The target was glutaredoxin: METIDKIKQQIAENTILLYMKGSPKLPSCGFSSQASQALMACGEKFAYVDILQNPDIRAELPKYAQWPTFPQLWVEGELIGGCDIILEMFQKGELQPLIKEAAARNEGDAE

The starting nanobody, numbered sequentially along its chain: QVQLQESGGGLVQAGGSLKLSCTASGLTVSDNDMGWFRQIARKKREFVASIDGDDGFTNYLDSVKGRFIISRDDAKNTLYLQMNSLKPEDTAVYYCAAMVLYLTRDGYRAAFYWGQGTQVTVSS

Co-folded model of the target and the binder:
Amino acid sequence: METIDKIKQQIAENTILLYMKGSPKLPSCGFSSQASQALMACGEKFAYVDILQNPDIRAELPKYAQWPTFPQLWVEGELIGGCDIILEMFQKGELQPLIKEAAARNEGDAE
Amino acid sequence: QVQLQESGGGLVQAGGSLKLSCTASGLTVSDNDMGWFRQIARKKREFVASIDGDDGFTNYLDSVKGRFIISRDDAKNTLYLQMNSLKPEDTAVYYCAAMVLYLTRDGYRAAFYWGQGTQVTVSS
């Protein structure tokens, strides 16, 4: 399977997806640590991909996304942003509603 | 305060070379994710090249891979973009960029900093 096809599948199959260095329980850099903590505080399940364990994705995703840094938050097939945008939205109280509404649409439960 | 200053742009014939420099203050180039973007007239700014602050992993836009080389000089706190085999379609304003994570009294913040840009013009 081509790496780009794997990326498209991950984004399509996961309503809330975080590409990061490490995992939410053991992040490998400060950017990934802060972004994953903010996302976890939103209280919904999300998928992640550790790009250090997936070097093919690490090399290809920046070209596909047109954005070179990690983490990257993808919601309902759209790139929301990297660490700066995630933290800004979290601090403004905008991230949790975005995440809750996306999760609700995927599960069919209205909020 | 974080400041990024680009230099080295100019006019060059197709097939020629230029080396862009980005001198940083308020951050350490080798400790941060750094990159080059470009803006072709009437288009969105596009990613060109990046170098990872943790391990030096590099990424390139496919159309520049093999022609452009991103690098850094820790002693001069400077990011470089060596541009070889230049084509008229490489004509753009080139921007240096950095992502910085910092701690404030209210917690962690992240910011993306841009330089002022340097014009590269490639004549046919």
């Amino acid at each position: 399977m081509e790496t780009i096809d794997k990326i498209k599948q991950q984004i399509a199959e996961n309503t809330i997806l975080l590409y990061m260095k490490g995992s939410p329980k053991l992040p490998s850099c400060g950017f990934s640590s802060q972004a994953s903590q903010a996302l976890m505080a939103c209280g919904e399940k999300f998928a992640y991909v550790d790009i250090l364990q997936n070097p093919d994705i690490r090399a290809e995703l920046p070209k596909y996304a047109q954005w070179p840094t990690f983490p990257q938050l993808w919601v309902e097939g759209e790139l929301i942003g990297g660490c700066d945008i995630i933290l800004e939205m979290f601090q403004k109280g905008e991230l949790q509603p975005l995440i809750k509404e996306a999760a609700a649409r995927n599960e069919g439960d209205a909020e | 305060q974080v400041q990024l200053q680009e230099s080295g742009g100019g006019l060059v014939q197709a097939g020629g070379s230029l080396k862009l420099s980005c001198t940083a203050s308020g951050l350490t180039v080798s400790d941060n994710d750094m990159g080059w973007f470009r803006q072709i007239a009437r288009k969105k700014r596009e990613f060109v090249a990046s170098i990872d602050g943790d391990d030096g992993f590099t990424n390139y836009l496919d159309s520049v891979k093999g022609r452009f080389i991103i690098s850094r000089d820790d002693a001069k706190n400077t990011l470089y973009l060596q541009m070889n085999s230049l084509k008229p379609e490489d004509t753009a304003v080139y921007y240096c960029a950095a992502m910085v994570l910092y701690l404030t009294r209210d917690g962690y913040r992240a910011a993306f900093y841009w330089g002022q840009g340097t014009q590269v013009t490639v004549s046919s």

All structures and binding outcomes here were computed predictions, not experimental measurements.

## Y108W

The first mutant, Y108W in CDR3, was expected to be a much weaker binder than the starting design. The tyrosine had rested against Q34 on a target helix, but with tryptophan the complex could not be modelled reliably. The larger ring may have been hard to accommodate there.

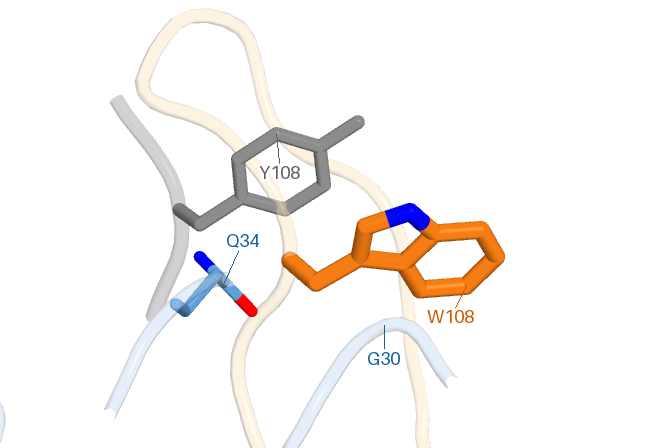
Y108W beside target G30 and Q34, with the old side chain gray, the new one orange and target residues blue. Here and below, any dashes link polar atoms that lie close in one sampled model; the text counts only contacts that most of the models share.

## D55Y

Swapping D55 in CDR2 for tyrosine also gave a much weaker predicted binder. The aspartate had formed a salt bridge with target R58, which a neutral ring could not reproduce. No dependable binding arrangement emerged, suggesting that the charge mattered.

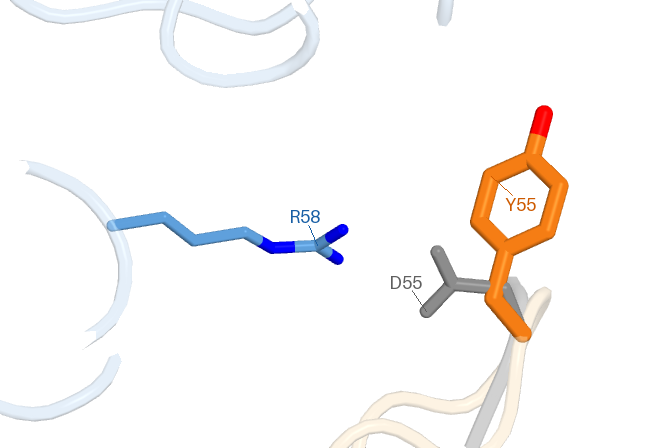
D55Y, laid onto the earlier design's pose, near target R58.

## S50V

With S50V in CDR2, the nanobody was expected to be a stronger binder. Both serine and valine lay against target P68, but valine offered the proline ring a nonpolar surface, probably a better match. Framework F47 also reached target P62, while binder D33 drew away from target T69. This mutant became the current lead.

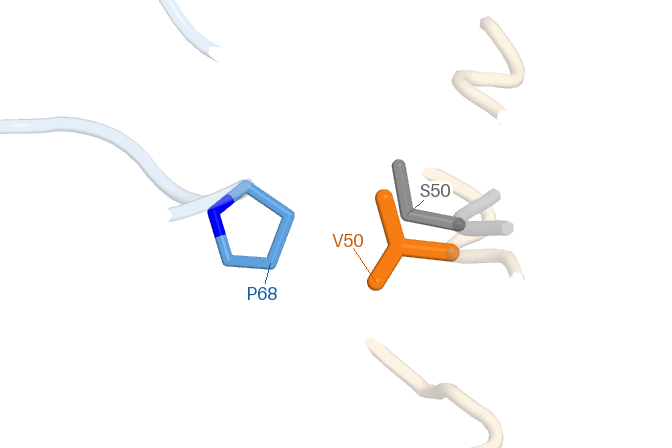
S50V beside target P68.

## F57L and N59S

A much weaker binder was expected when the CDR2 swaps F57L and N59S were made together. F57 had covered target R58 and A59, and N59 had touched target P62. Both replacements were smaller and the mutant's placement was uncertain, but neither swap could be blamed individually.

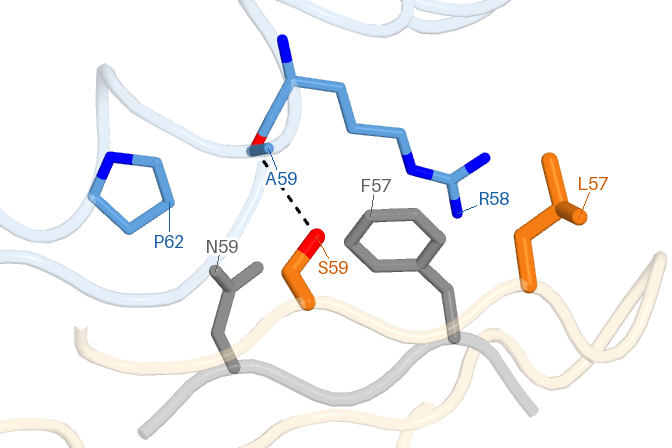
F57L and N59S near target R58, A59 and P62.

## D55W and F57D

Combining D55W with F57D left the nanobody a far weaker binder by prediction. The pair removed both the salt bridge to target R58 and the ring lying against R58 and A59. CDR2 still had an acid and an aromatic residue, but with their places exchanged no credible complex was found.

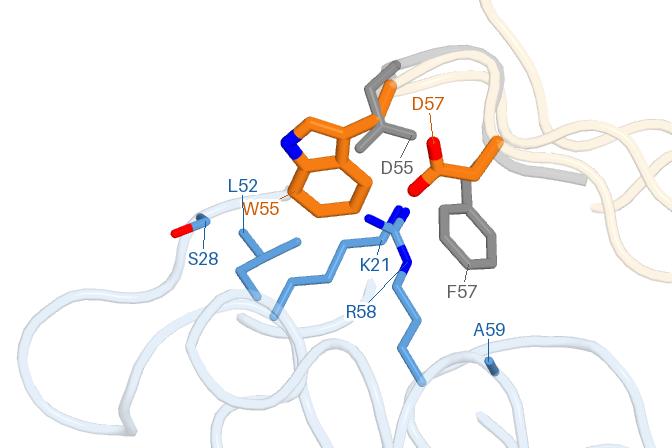
D55W and F57D, laid onto the earlier design's pose, near target K21, L52, R58 and A59.

## L101F

The CDR3 mutant L101F was expected to be a much weaker binder than the current lead. Leucine had nestled against G30, F31 and Q34 on a target helix. Phenylalanine kept the hydrophobic character yet gave no trustworthy model, perhaps because its broad, flat ring did not fit.

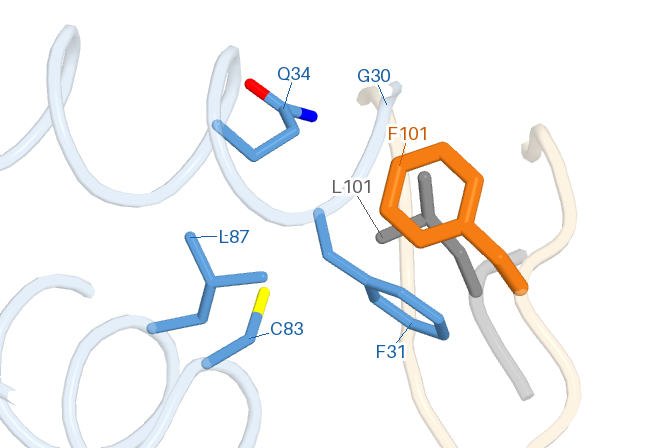
L101F among target G30, F31, Q34, C83 and L87.

## L101N

For L101N, too, the expectation was a far weaker binder. Asparagine is close to leucine in size, but offered a polar amide where hydrocarbon had met target G30, F31 and Q34. The binding geometry became uncertain, hinting that this spot needed nonpolar character as well as shape.

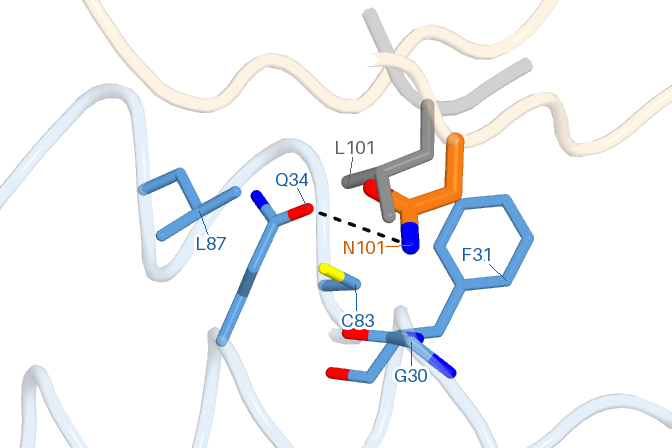
L101N among target G30, F31, Q34, C83 and L87.

## F57V

On its own, F57V in CDR2 produced a much weaker predicted binder. Short, branched valine presumably could not cover target R58 and A59 as the ring had, and the complex was left poorly defined. That reading also fitted the earlier pairs containing leucine or aspartate here.

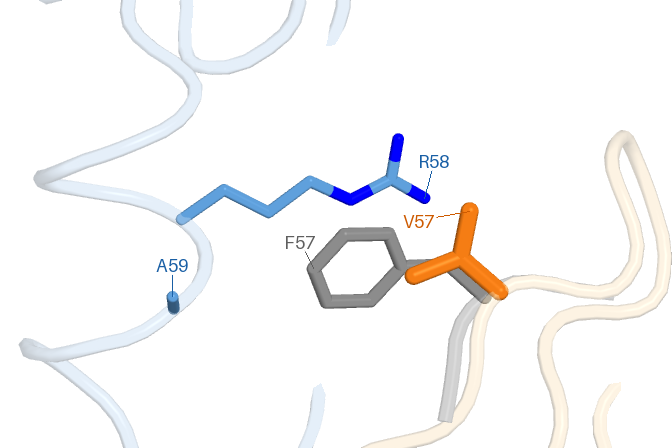
F57V near target R58 and A59.

## Y108R and A110G

Together, Y108R and A110G in CDR3 were expected to make a much weaker binder. Y108 had leaned on target Q34, and A110 on target C83 and D84. The mutant traded a ring for a flexible cation and lost a methyl group, and it could not be placed reliably. Either swap might have been responsible.

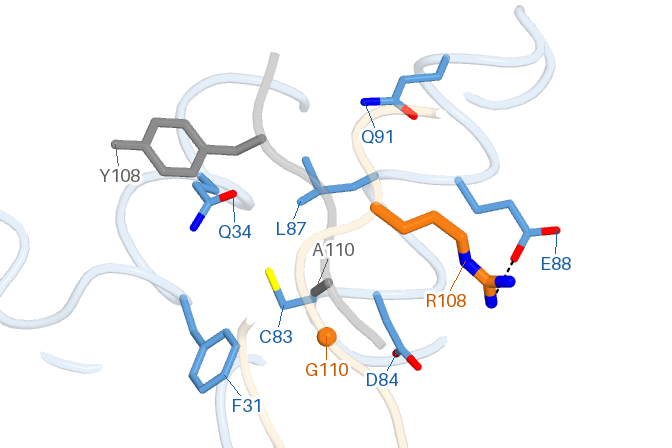
Y108R and A110G near target F31, Q34, C83 and D84.

## D52N

The CDR2 swap D52N was predicted to yield a far weaker binder. D52 had formed salt bridges with target K21 and R58. Asparagine kept nearly the same shape without the charge, so the lack of a convincing complex suggested that the charge itself was needed.

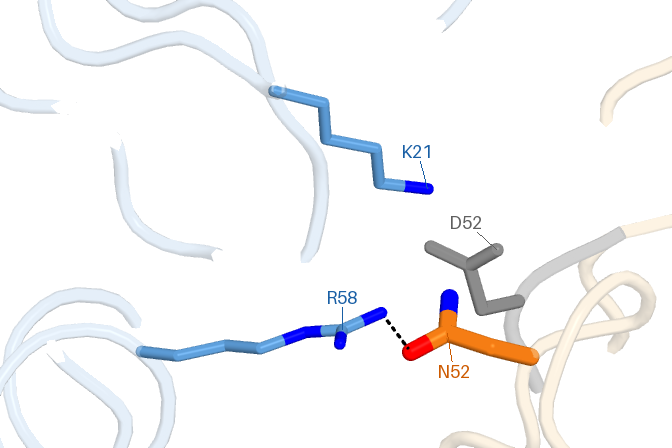
D52N near target K21 and R58.

## D54E and D106N

A much weaker binder was again expected from D54E in CDR2 with D106N in CDR3. D54 had paired with target K21, whereas D106 had only grazed target Q91. No clear binding mode remained. The longer glutamate might have misaligned the salt bridge, or D106 might have supported its own loop, but the swaps were not separated.

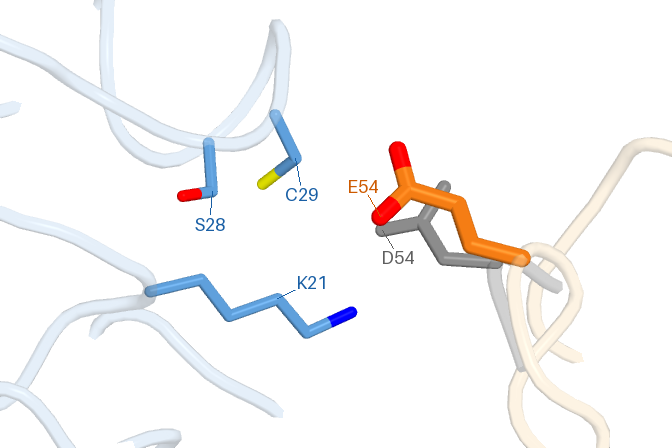
D54E near target K21, S28 and C29.

## D33F

The CDR1 mutant D33F was expected to be a much stronger binder. In the current lead, the aspartate had only brushed target K21, T69 and F70. Phenylalanine settled against target P68 and T69, probably filling underused space and extending the nonpolar patch around the proline. Binder F112 also reached T69, and binder N59 exchanged its contact with target P62 for a hydrogen bond to the backbone of target A59. The swap was carried forward with S50V.

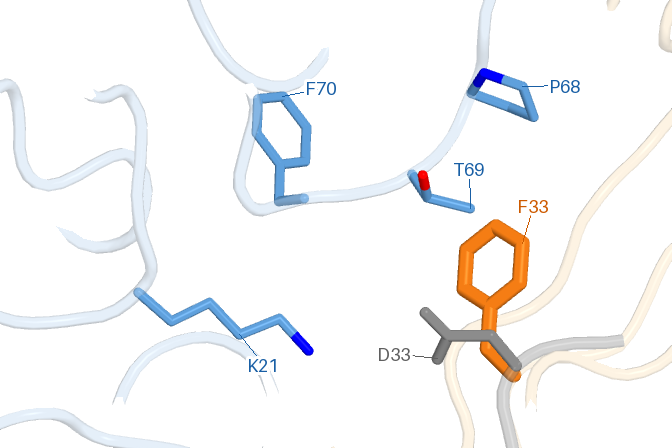
D33F near target K21, P68, T69 and F70.

## L101V

Shortening L101 to valine in CDR3 gave a far weaker predicted binder than the current lead. Valine still touched target F31 but no longer reached G30 or Q34. Despite some new contacts elsewhere, binder F37, M99 and A110 lost touch with target W67, D84 and C83, respectively, and binder D62 approached the like-charged target E60. Leucine's reach seemed to help seat the wider interface.

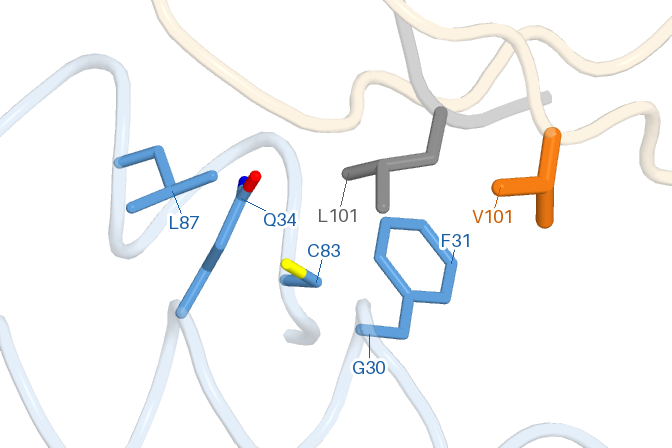
L101V among target G30, F31, Q34, C83 and L87.

## M99E and A110S

The CDR3 pair M99E and A110S was expected to give a stronger binder. M99 had lain against target F31 and D84, and A110 against target F31, C83 and D84. Both new residues kept contact with F31, and S110 hydrogen-bonded to the backbone of D84. Binder R109 also gained contact with target L87 and E88.

These gains may have outweighed the placement of E99 near the negative charge of D84, although neither swap was tested alone. Both joined the current lead.

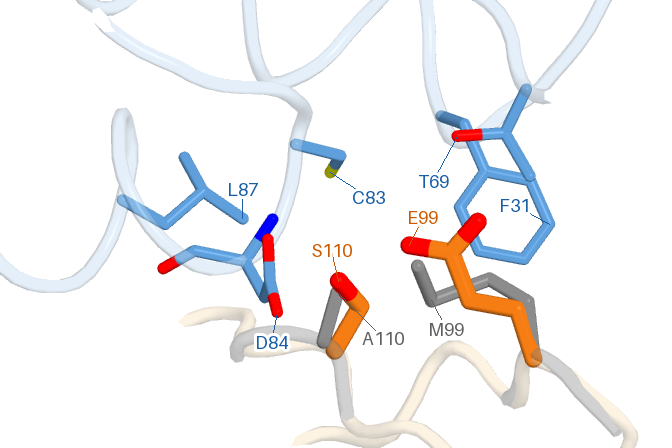
M99E and A110S near target F31, T69, C83, D84 and L87.

## V100M and L101V

With V100M and L101V in CDR3, the prediction was for a much weaker binder. V100 had skimmed target F31, and methionine found no consistent partner. V101 again kept F31 but lost target G30 and Q34, and framework F37 again left target W67. A new backbone hydrogen bond from binder Y60 to target K63 and relief of the E99 charge conflict evidently did not compensate. The earlier single mutant suggested that L101V could account for the decline.

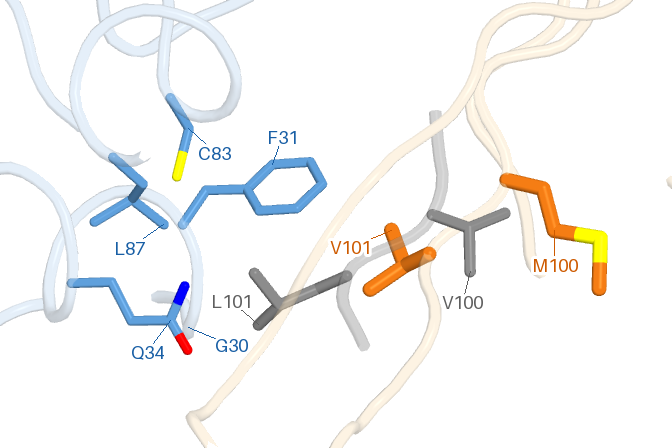
V100M and L101V near target G30, F31, Q34, C83 and L87.

## N59G and L101A

The mutant carrying N59G in CDR2 and L101A in CDR3 was expected to be a far weaker binder. Glycine removed the side chain that had hydrogen-bonded to the target A59 backbone, and alanine removed most of the one contacting target G30, F31 and Q34. The complex could not be modelled with confidence. This fitted the other L101 mutants, though N59G may have contributed.

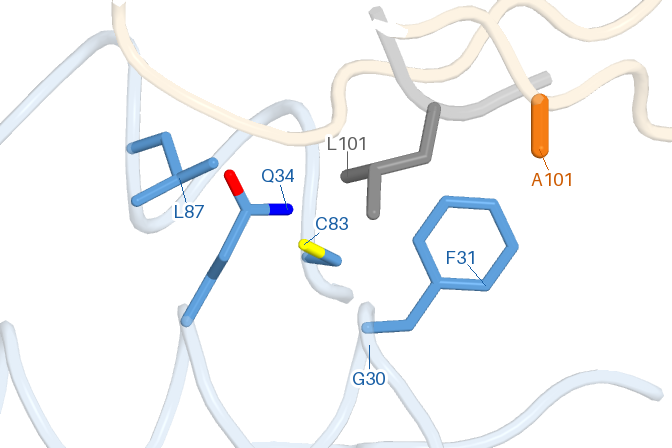
L101A among target G30, F31, Q34, C83 and L87.

## What the predictions favored

The best design carried D33F, S50V, M99E and A110S. It had a confidently modelled interface and was expected to be a much stronger binder than the starting nanobody.

Its sequence was: QVQLQESGGGLVQAGGSLKLSCTASGLTVSDNFMGWFRQIARKKREFVAVIDGDDGFTNYLDSVKGRFIISRDDAKNTLYLQMNSLKPEDTAVYYCAAEVLYLTRDGYRSAFYWGQGTQVTVSS

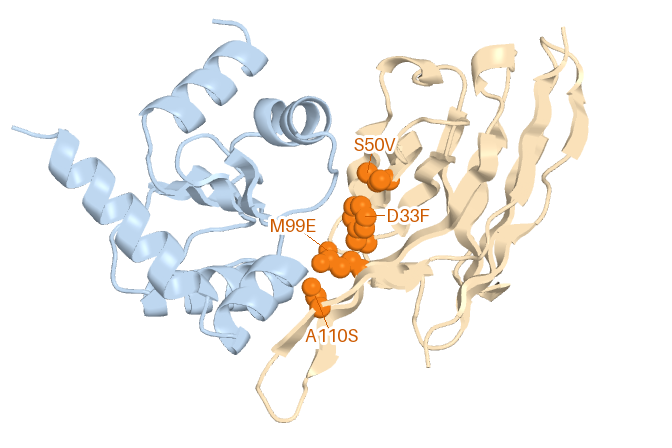
The whole final complex, with the target pale blue, the binder pale orange and side chains differing from the start as orange spheres.

The predictions favored nonpolar cover for the target's W67, P68 and T69 loop, supplied by binder F33 and V50 alongside F37, F47 and F112. Target K21 and R58 called for negative charge from binder D52, D54 and D55, with the F57 ring over R58 and A59.

Against target G30, F31 and Q34, the models preferred leucine at binder position 101, with Y108 also meeting Q34. Near target D84 they favored S110 and E99 as a pair, with the small polar serine reaching the backbone and the glutamate's own value unresolved.

The changes to avoid, on these predictions, were neutralizing binder D52 or D55, removing the ring at 57, enlarging the ring at 108, and making L101 shorter, bulkier or polar.